Designing a minibinder for a Bacillota cupin

The target is a cupin type-2 domain-containing protein from Bacillota.

Target sequence: MYLKNEDVTYETVENARGGKGSIKKTAFLTKKEMKDSSRLFGKIIIPPGCSFGYHVHENEGEAYHILAGYGMYNDNGTEYEVKAGDTTYTMSGCGHGIENIGDTDLEIIALILLDK

Starting binder sequence: QLLRLEDFNEQERYSLILIDQAEALIEMFEKFDEENGEESEHNQNMIKKAKKVIKILAKILFQ

The two are predicted to dock like this:
Amino acid sequence: MYLKNEDVTYETVENARGGKGSIKKTAFLTKKEMKDSSRLFGKIIIPPGCSFGYHVHENEGEAYHILAGYGMYNDNGTEYEVKAGDTTYTMSGCGHGIENIGDTDLEIIALILLDK
Amino acid sequence: QLLRLEDFNEQERYSLILIDQAEALIEMFEKFDEENGEESEHNQNMIKKAKKVIKILAKILFQ
Repeated sequence: MYLKNEDVTYETVENARGGKGSIKKTAFLTKKEMKDSSRLFGKIIIPPGCSFGYHVHENEGEAYHILAGYGMYNDNGTEYEVKAGDTTYTMSGCGHGIENIGDTDLEIIALILLDK
Repeated sequence: QLLRLEDFNEQERYSLILIDQAEALIEMFEKFDEENGEESEHNQNMIKKAKKVIKILAKILFQ
């Protein structure tokens, strides 16, 4: 079971998790298709000056892989810059957020692994 | 036999990237447990889940 290439669409999310502006996101596979190992395998696009707001994960962990662009990453309260090639991981009980501080789109592959 | 990246559509290319990312995460979790001198239940569960994701993506790519 899979999403056809022509059916891939991005959802625009205004002020995602209380962030700035809007972001676009899509999911390539659903939780059911991942057999409850993951609830998200998808891509996030954050335009310049926009952000995905800080939020806490419970009973799951989330990894970002930066495909392109520059971000200011909030890692459980500690901020640092991320760029293409970087990978982050936020464990259960911790939070994260990311802001595009560059002049081009920040593109991220996101994976959420379910703890239970 | 490995397929070249240009032979895949966008979803397939991102699936290959995610497999590589999931393998790197497994290595990271294993390294953290080794450096702390103990295995955490959380890290071991995440390794299990990441391995399952890899298996699912591999089946999709090569079916």

Every structure and outcome here is a computed prediction about the interface, not a laboratory measurement.

Step 1. Q: The starting binder is our first reference, the design to beat. What does Asn45Tyr, in its second helix, do? A: The modelled interaction gets weaker. Asn45 hydrogen-bonds to the target's Asp115, and a bulky ring may be unable to take over that role. The variant cannot be placed reliably on the target, so its contacts are unknown.

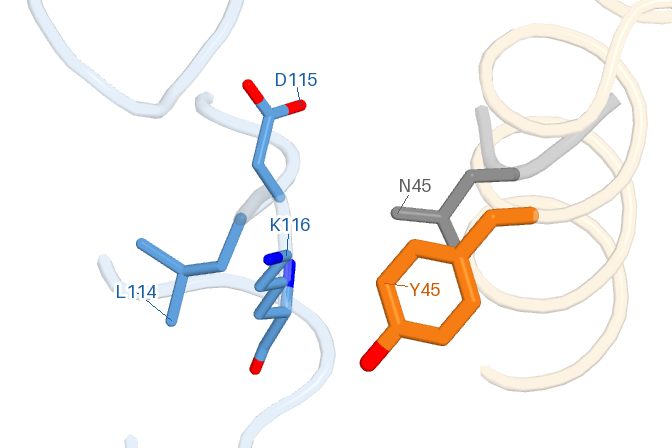
Asn45Tyr, with the old side chain in gray, the new one in orange, and target residues Leu114, Asp115 and Lys116 in blue. Here and below, any dashes link polar atoms that lie close in one sampled model; the description keeps to bonds found in a majority of the models.

Step 2. Q: How does Phe29Lys fare in the binder's first helix? A: It is predicted to impair binding and is dropped. Phe29 rests against the target's Tyr89, while the lysine variant has no dependable modelled position. A charged, flexible chain is probably a poor substitute for a ring beside this aromatic residue.

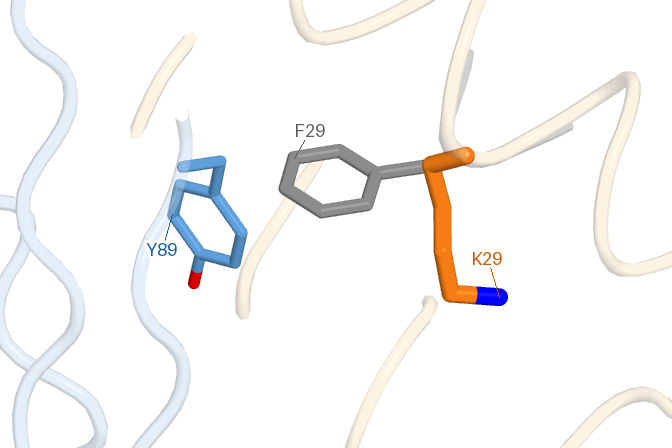
Phe29Lys, overlaid on the earlier design's pose, beside target Tyr89.

Step 3. Q: What follows from Gln11Ile, near the beginning of the first helix? A: The variant is a better predicted binder and becomes the reference. Isoleucine gives up glutamine's hydrogen bond to the backbone of target Leu3 but still touches Leu3, Val8 and Phe28. A nonpolar side chain plausibly suits this greasy patch, although contacts also shift elsewhere.

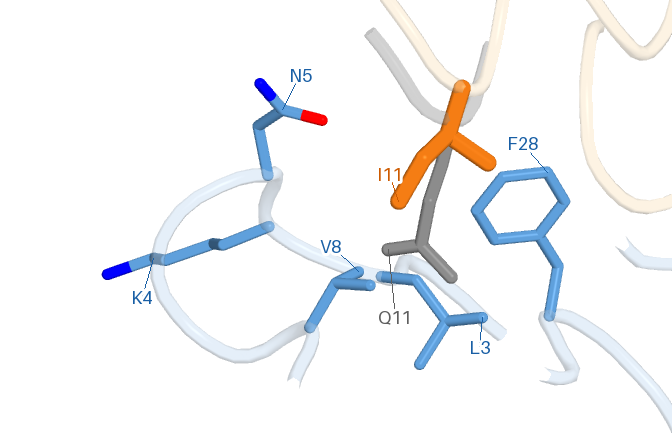
Gln11Ile among target residues Leu3, Val8 and Phe28.

Step 4. Q: What happens with Lys49Tyr in the second helix? A: The modelled interaction gets much weaker, so lysine stays. Lys49 hydrogen-bonds to the target backbone at Asp36, Leu114 and Lys116. No trustworthy arrangement emerges for the variant, but tyrosine's hydroxyl seems unlikely to replace an ammonium group that can donate to several carbonyls at once.

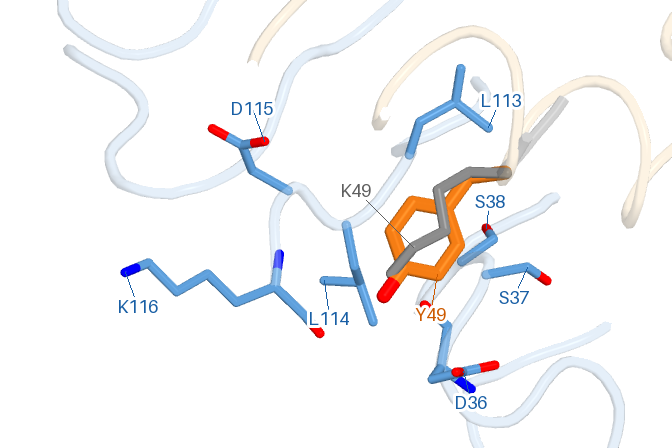
Lys49Tyr, overlaid on the earlier design's pose, near target Asp36, Ser37, Leu114 and Lys116.

Step 5. Q: How does the first helix respond to Leu18Tyr? A: The result is a far poorer predicted binder and is set aside. Tyrosine retains leucine's contacts with target Phe41 and Leu111 and adds Ile109. However, binder Ser15 leaves Phe41, and binder Lys52 loses its salt bridge to target Asp36. The rigid, polar-tipped ring may fit awkwardly against these hydrophobic strands.

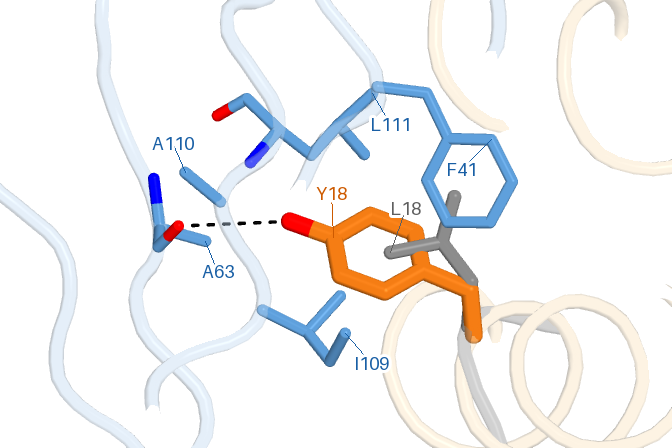
Leu18Tyr with target residues Phe41, Ile109 and Leu111.

Step 6. Q: What about Ser15Met, one helical turn earlier? A: It is predicted to improve binding and joins the reference. Serine touches target Phe41, whereas methionine reaches Leu29 as well. The extra nonpolar contact appears to outweigh a lost hydrogen bond between binder Gln21 and target His65.

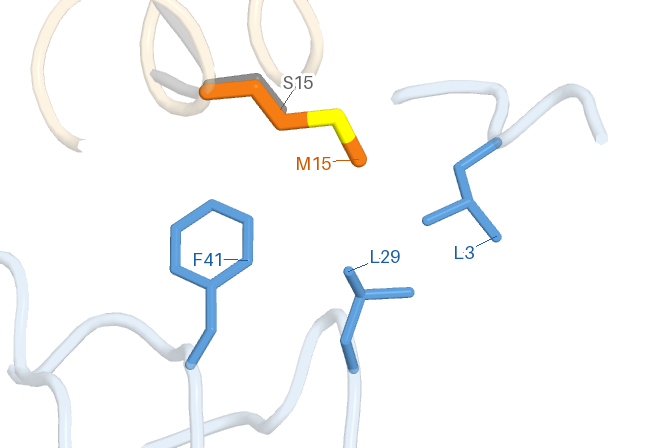
Ser15Met beside target residues Leu3, Leu29 and Phe41.

Step 7. Q: What is the effect of Leu25Lys, further along the first helix? A: It is predicted to impair binding severely, and leucine is retained. Leu25 lies against target Tyr89, but the variant's placement is too uncertain to read. The cost of burying a charge at a hydrophobic contact is a likely explanation.

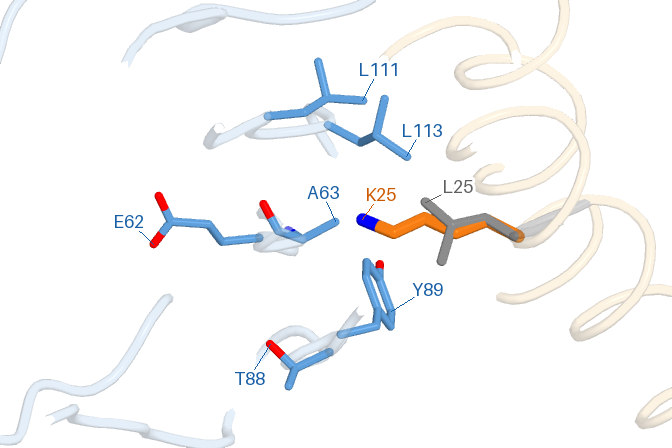
Leu25Lys, overlaid on the earlier design's pose, near target Ala63, Tyr89 and Leu111.

Step 8. Q: What does Asn9Phe do in the loop before the first helix? A: The modelled interaction gets weaker, so the edit is dropped. Asn9 only grazes target Tyr2 and Leu3, and phenylalanine finds no consistent partner. Such faint contacts do not explain the result.

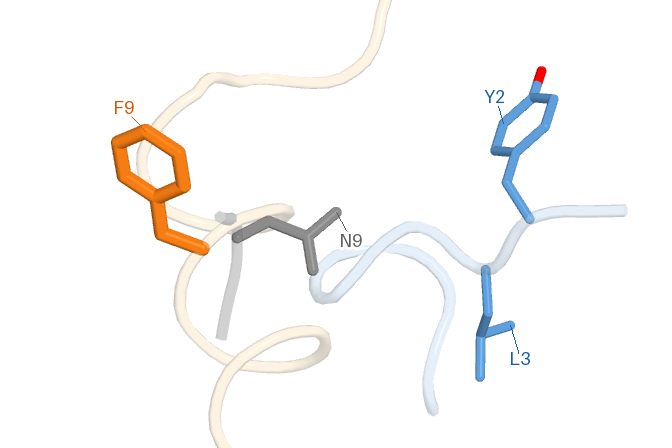
Asn9Phe next to target residues Tyr2 and Leu3.

Step 9. Q: Back in the first helix, how does Ile11Glu compare with the reference? A: It is a much poorer predicted binder. Glutamate keeps target Phe28 but exchanges Leu3 for Asn5, and other contacts disappear, including the hydrogen bond from binder Lys49 to target Leu114. A negative charge probably sits badly on this nonpolar patch. Isoleucine stays.

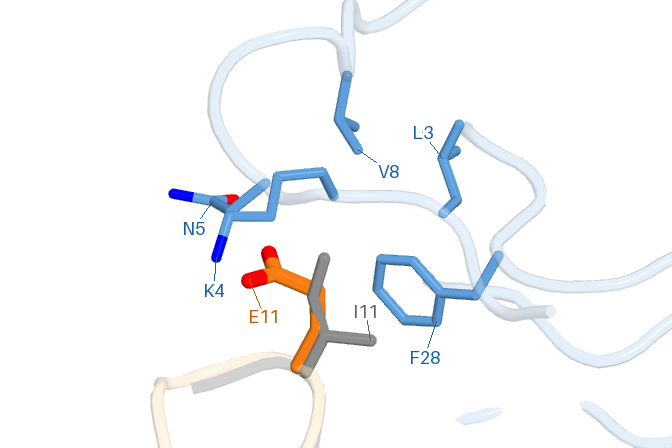
Ile11Glu among target residues Leu3, Asn5 and Phe28.

Step 10. Q: And Ile11Tyr at the same position? A: Predicted binding is about the same, and the reference stands. Tyrosine touches target Phe28 but loses isoleucine's contact with Leu3. Contact between the rings may make up the difference.

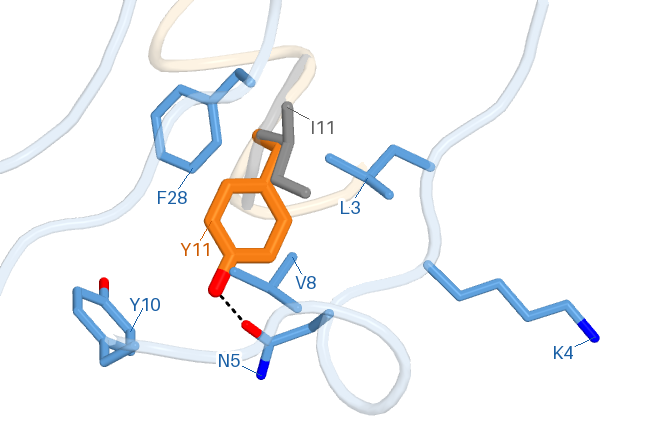
Ile11Tyr with target residues Leu3, Val8 and Phe28.

Step 11. Q: What comes of Leu18Met, midway along the first helix? A: The modelled interaction gets stronger, giving a new reference. Methionine holds on to target Phe41 and Leu111 and extends to Ile109 and Ala110. Nearby, binder Ile17 gains Ile109, while binder Tyr14 loses Phe41. Tyrosine also reaches Ile109 in step 5, so methionine's advantage may lie in a flexible, nonpolar chain that follows the surface.

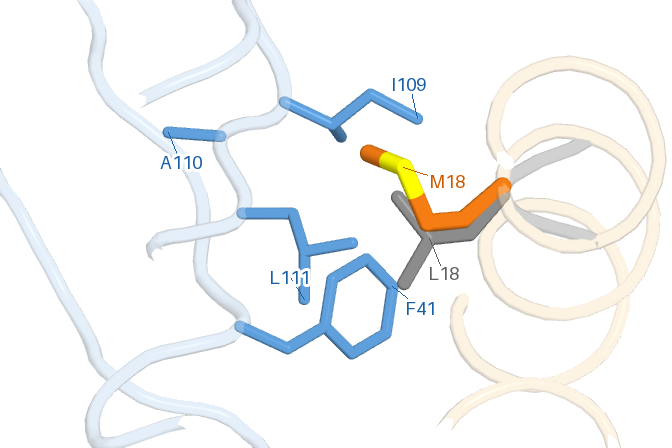
Leu18Met beside target residues Phe41, Ile109, Ala110 and Leu111.

Step 12. Q: How does Val53Leu fare in the second helix? A: It is predicted to impair binding greatly and is not kept. Both side chains touch target Leu111, but leucine meets Met34 instead of Ser37. Binder Lys52 trades its salt bridge with target Asp36 for contact with Lys35, and binder Met18 loses target Ala110. Even a little extra length here may disturb the surrounding fit.

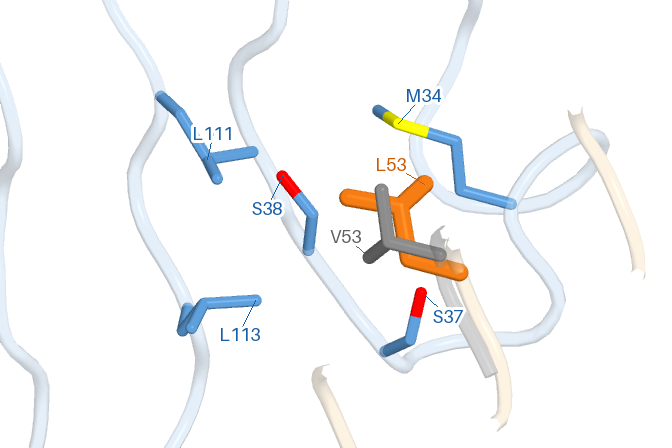
Val53Leu among target residues Met34, Ser37 and Leu111.

Step 13. Q: What does Ala50Met change in the same helix? A: The modelled interaction is about as strong as before, so alanine remains. Alanine just brushes target Leu113, whereas methionine settles against both Leu113 and Tyr89. Losses may cancel that gain: binder Met28 leaves Tyr89, and binder Lys49 loses its hydrogen bond to target Leu114.

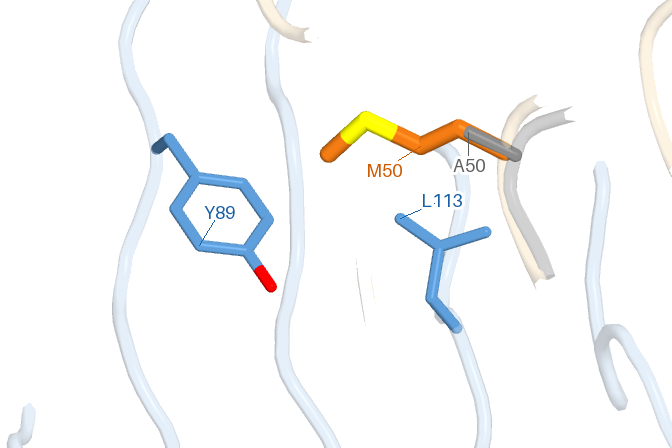
Ala50Met with target residues Tyr89 and Leu113.

Step 14. Q: What happens with Ile11Phe in the first helix? A: It makes a poorer predicted binder and is discarded. Phenylalanine keeps target Leu3 and Phe28 but loses Val8, while binder Met15 parts from target Leu29. Ring size alone cannot be the reason, since tyrosine is tolerated here, and the contacts leave that difference unexplained.

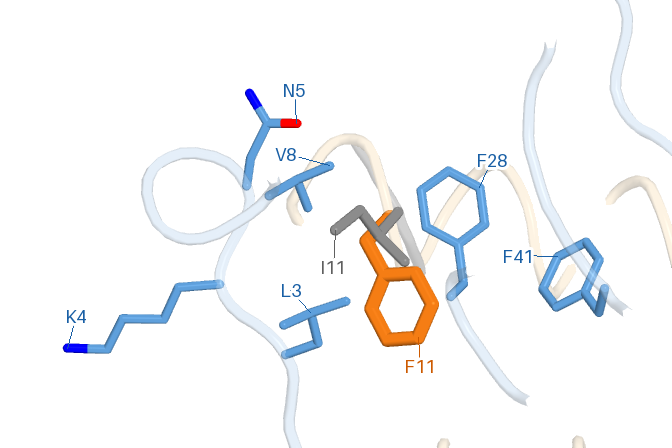
Ile11Phe beside target residues Leu3, Val8 and Phe28.

Step 15. Q: What about Ile56Phe, late in the second helix? A: Predicted binding holds roughly level, and the reference keeps isoleucine. The ring preserves the contact with target Met34 and adds Leu29 and Glu33. Touching more residues does not necessarily strengthen a modelled interaction.

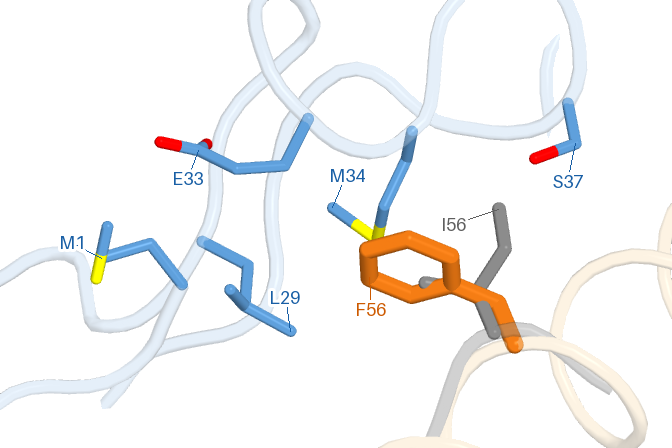
Ile56Phe near target residues Leu29, Glu33 and Met34.

Step 16. Q: What is the effect of Gln21Val in the first helix? A: It is predicted to improve binding and is carried forward. Glutamine touches target His65 and hydrogen-bonds to Thr87, while valine nestles against both. Elsewhere, binder Leu57 gains target Phe41, and binder Asn45 loses a hydrogen bond to target Asp115, though it bonds to that residue's backbone. A compact nonpolar group may be cheaper to bury here than an amide.

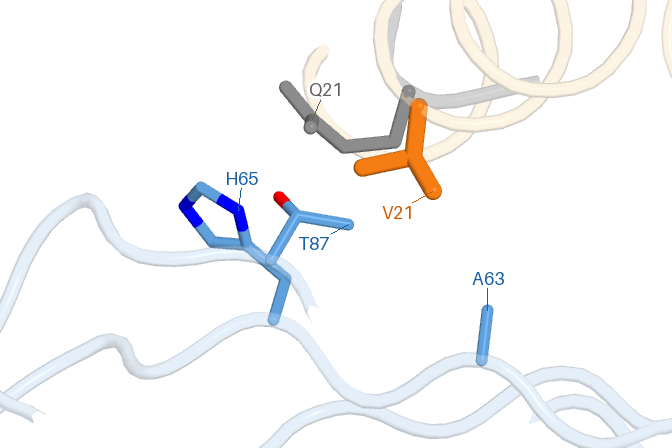
Gln21Val with target residues Ala63, His65 and Thr87.

Step 17. Q: How does the second helix respond to Ala50Ser? A: The modelled interaction is essentially unchanged, and the edit is not adopted. Like alanine, serine only skims target Leu113. Together with step 13, this suggests a tolerant position.

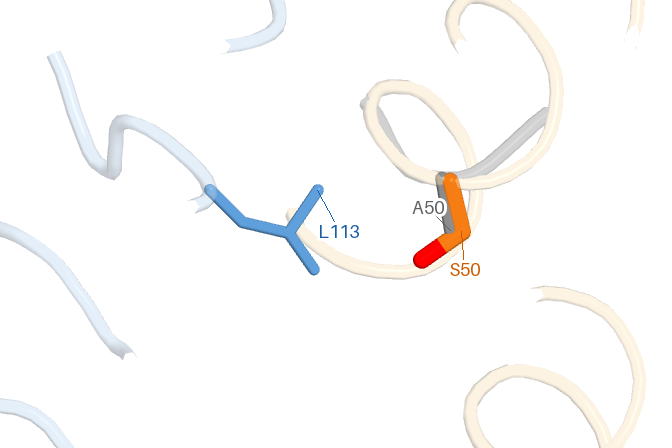
Ala50Ser next to target residue Leu113.

The best design in the series carries Gln11Ile, Ser15Met, Leu18Met and Gln21Val. It is a far better predicted binder than the start, and its interface is modelled with confidence.

Final binder sequence: QLLRLEDFNEIERYMLIMIDVAEALIEMFEKFDEENGEESEHNQNMIKKAKKVIKILAKILFQ

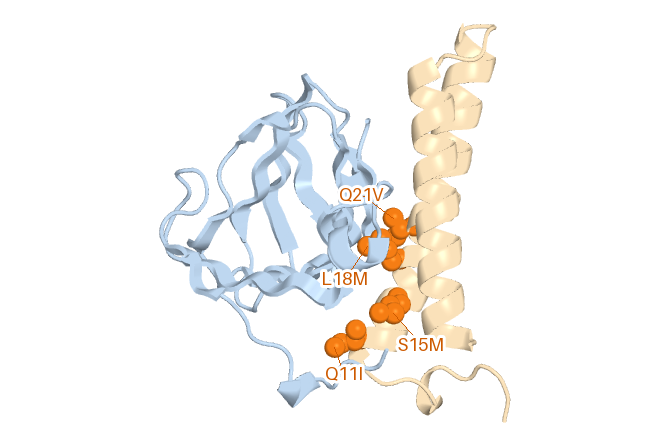
The whole final complex, with the target in pale blue, the binder in pale orange and side chains that differ from the start as orange spheres.

Against this target, the predictions favor a first helix that lays well-fitted nonpolar side chains across the target's strands. That means branched Ile11 on target Leu3 and Phe28, flexible Met15 and Met18 around target Phe41, and compact Val21 on target His65 and Thr87. Binder Leu25, Met28 and Phe29 continue this face around target Tyr89. Binder Glu10 and Tyr14 make polar contacts with target Lys43, though no edit tests them.

On the second helix, the predictions favor keeping Asn45 and Lys49 as hydrogen-bond partners for the target's loops around Asp115 and Asp36, along with a small valine at position 53. Binder positions 50 and 56 accept the alternatives tried without clear gain. The choices to avoid, by these predictions, are glutamate at binder position 11, lysine at 25 or 29, tyrosine at 18, 45 or 49, phenylalanine at 9 or 11, and leucine at 53.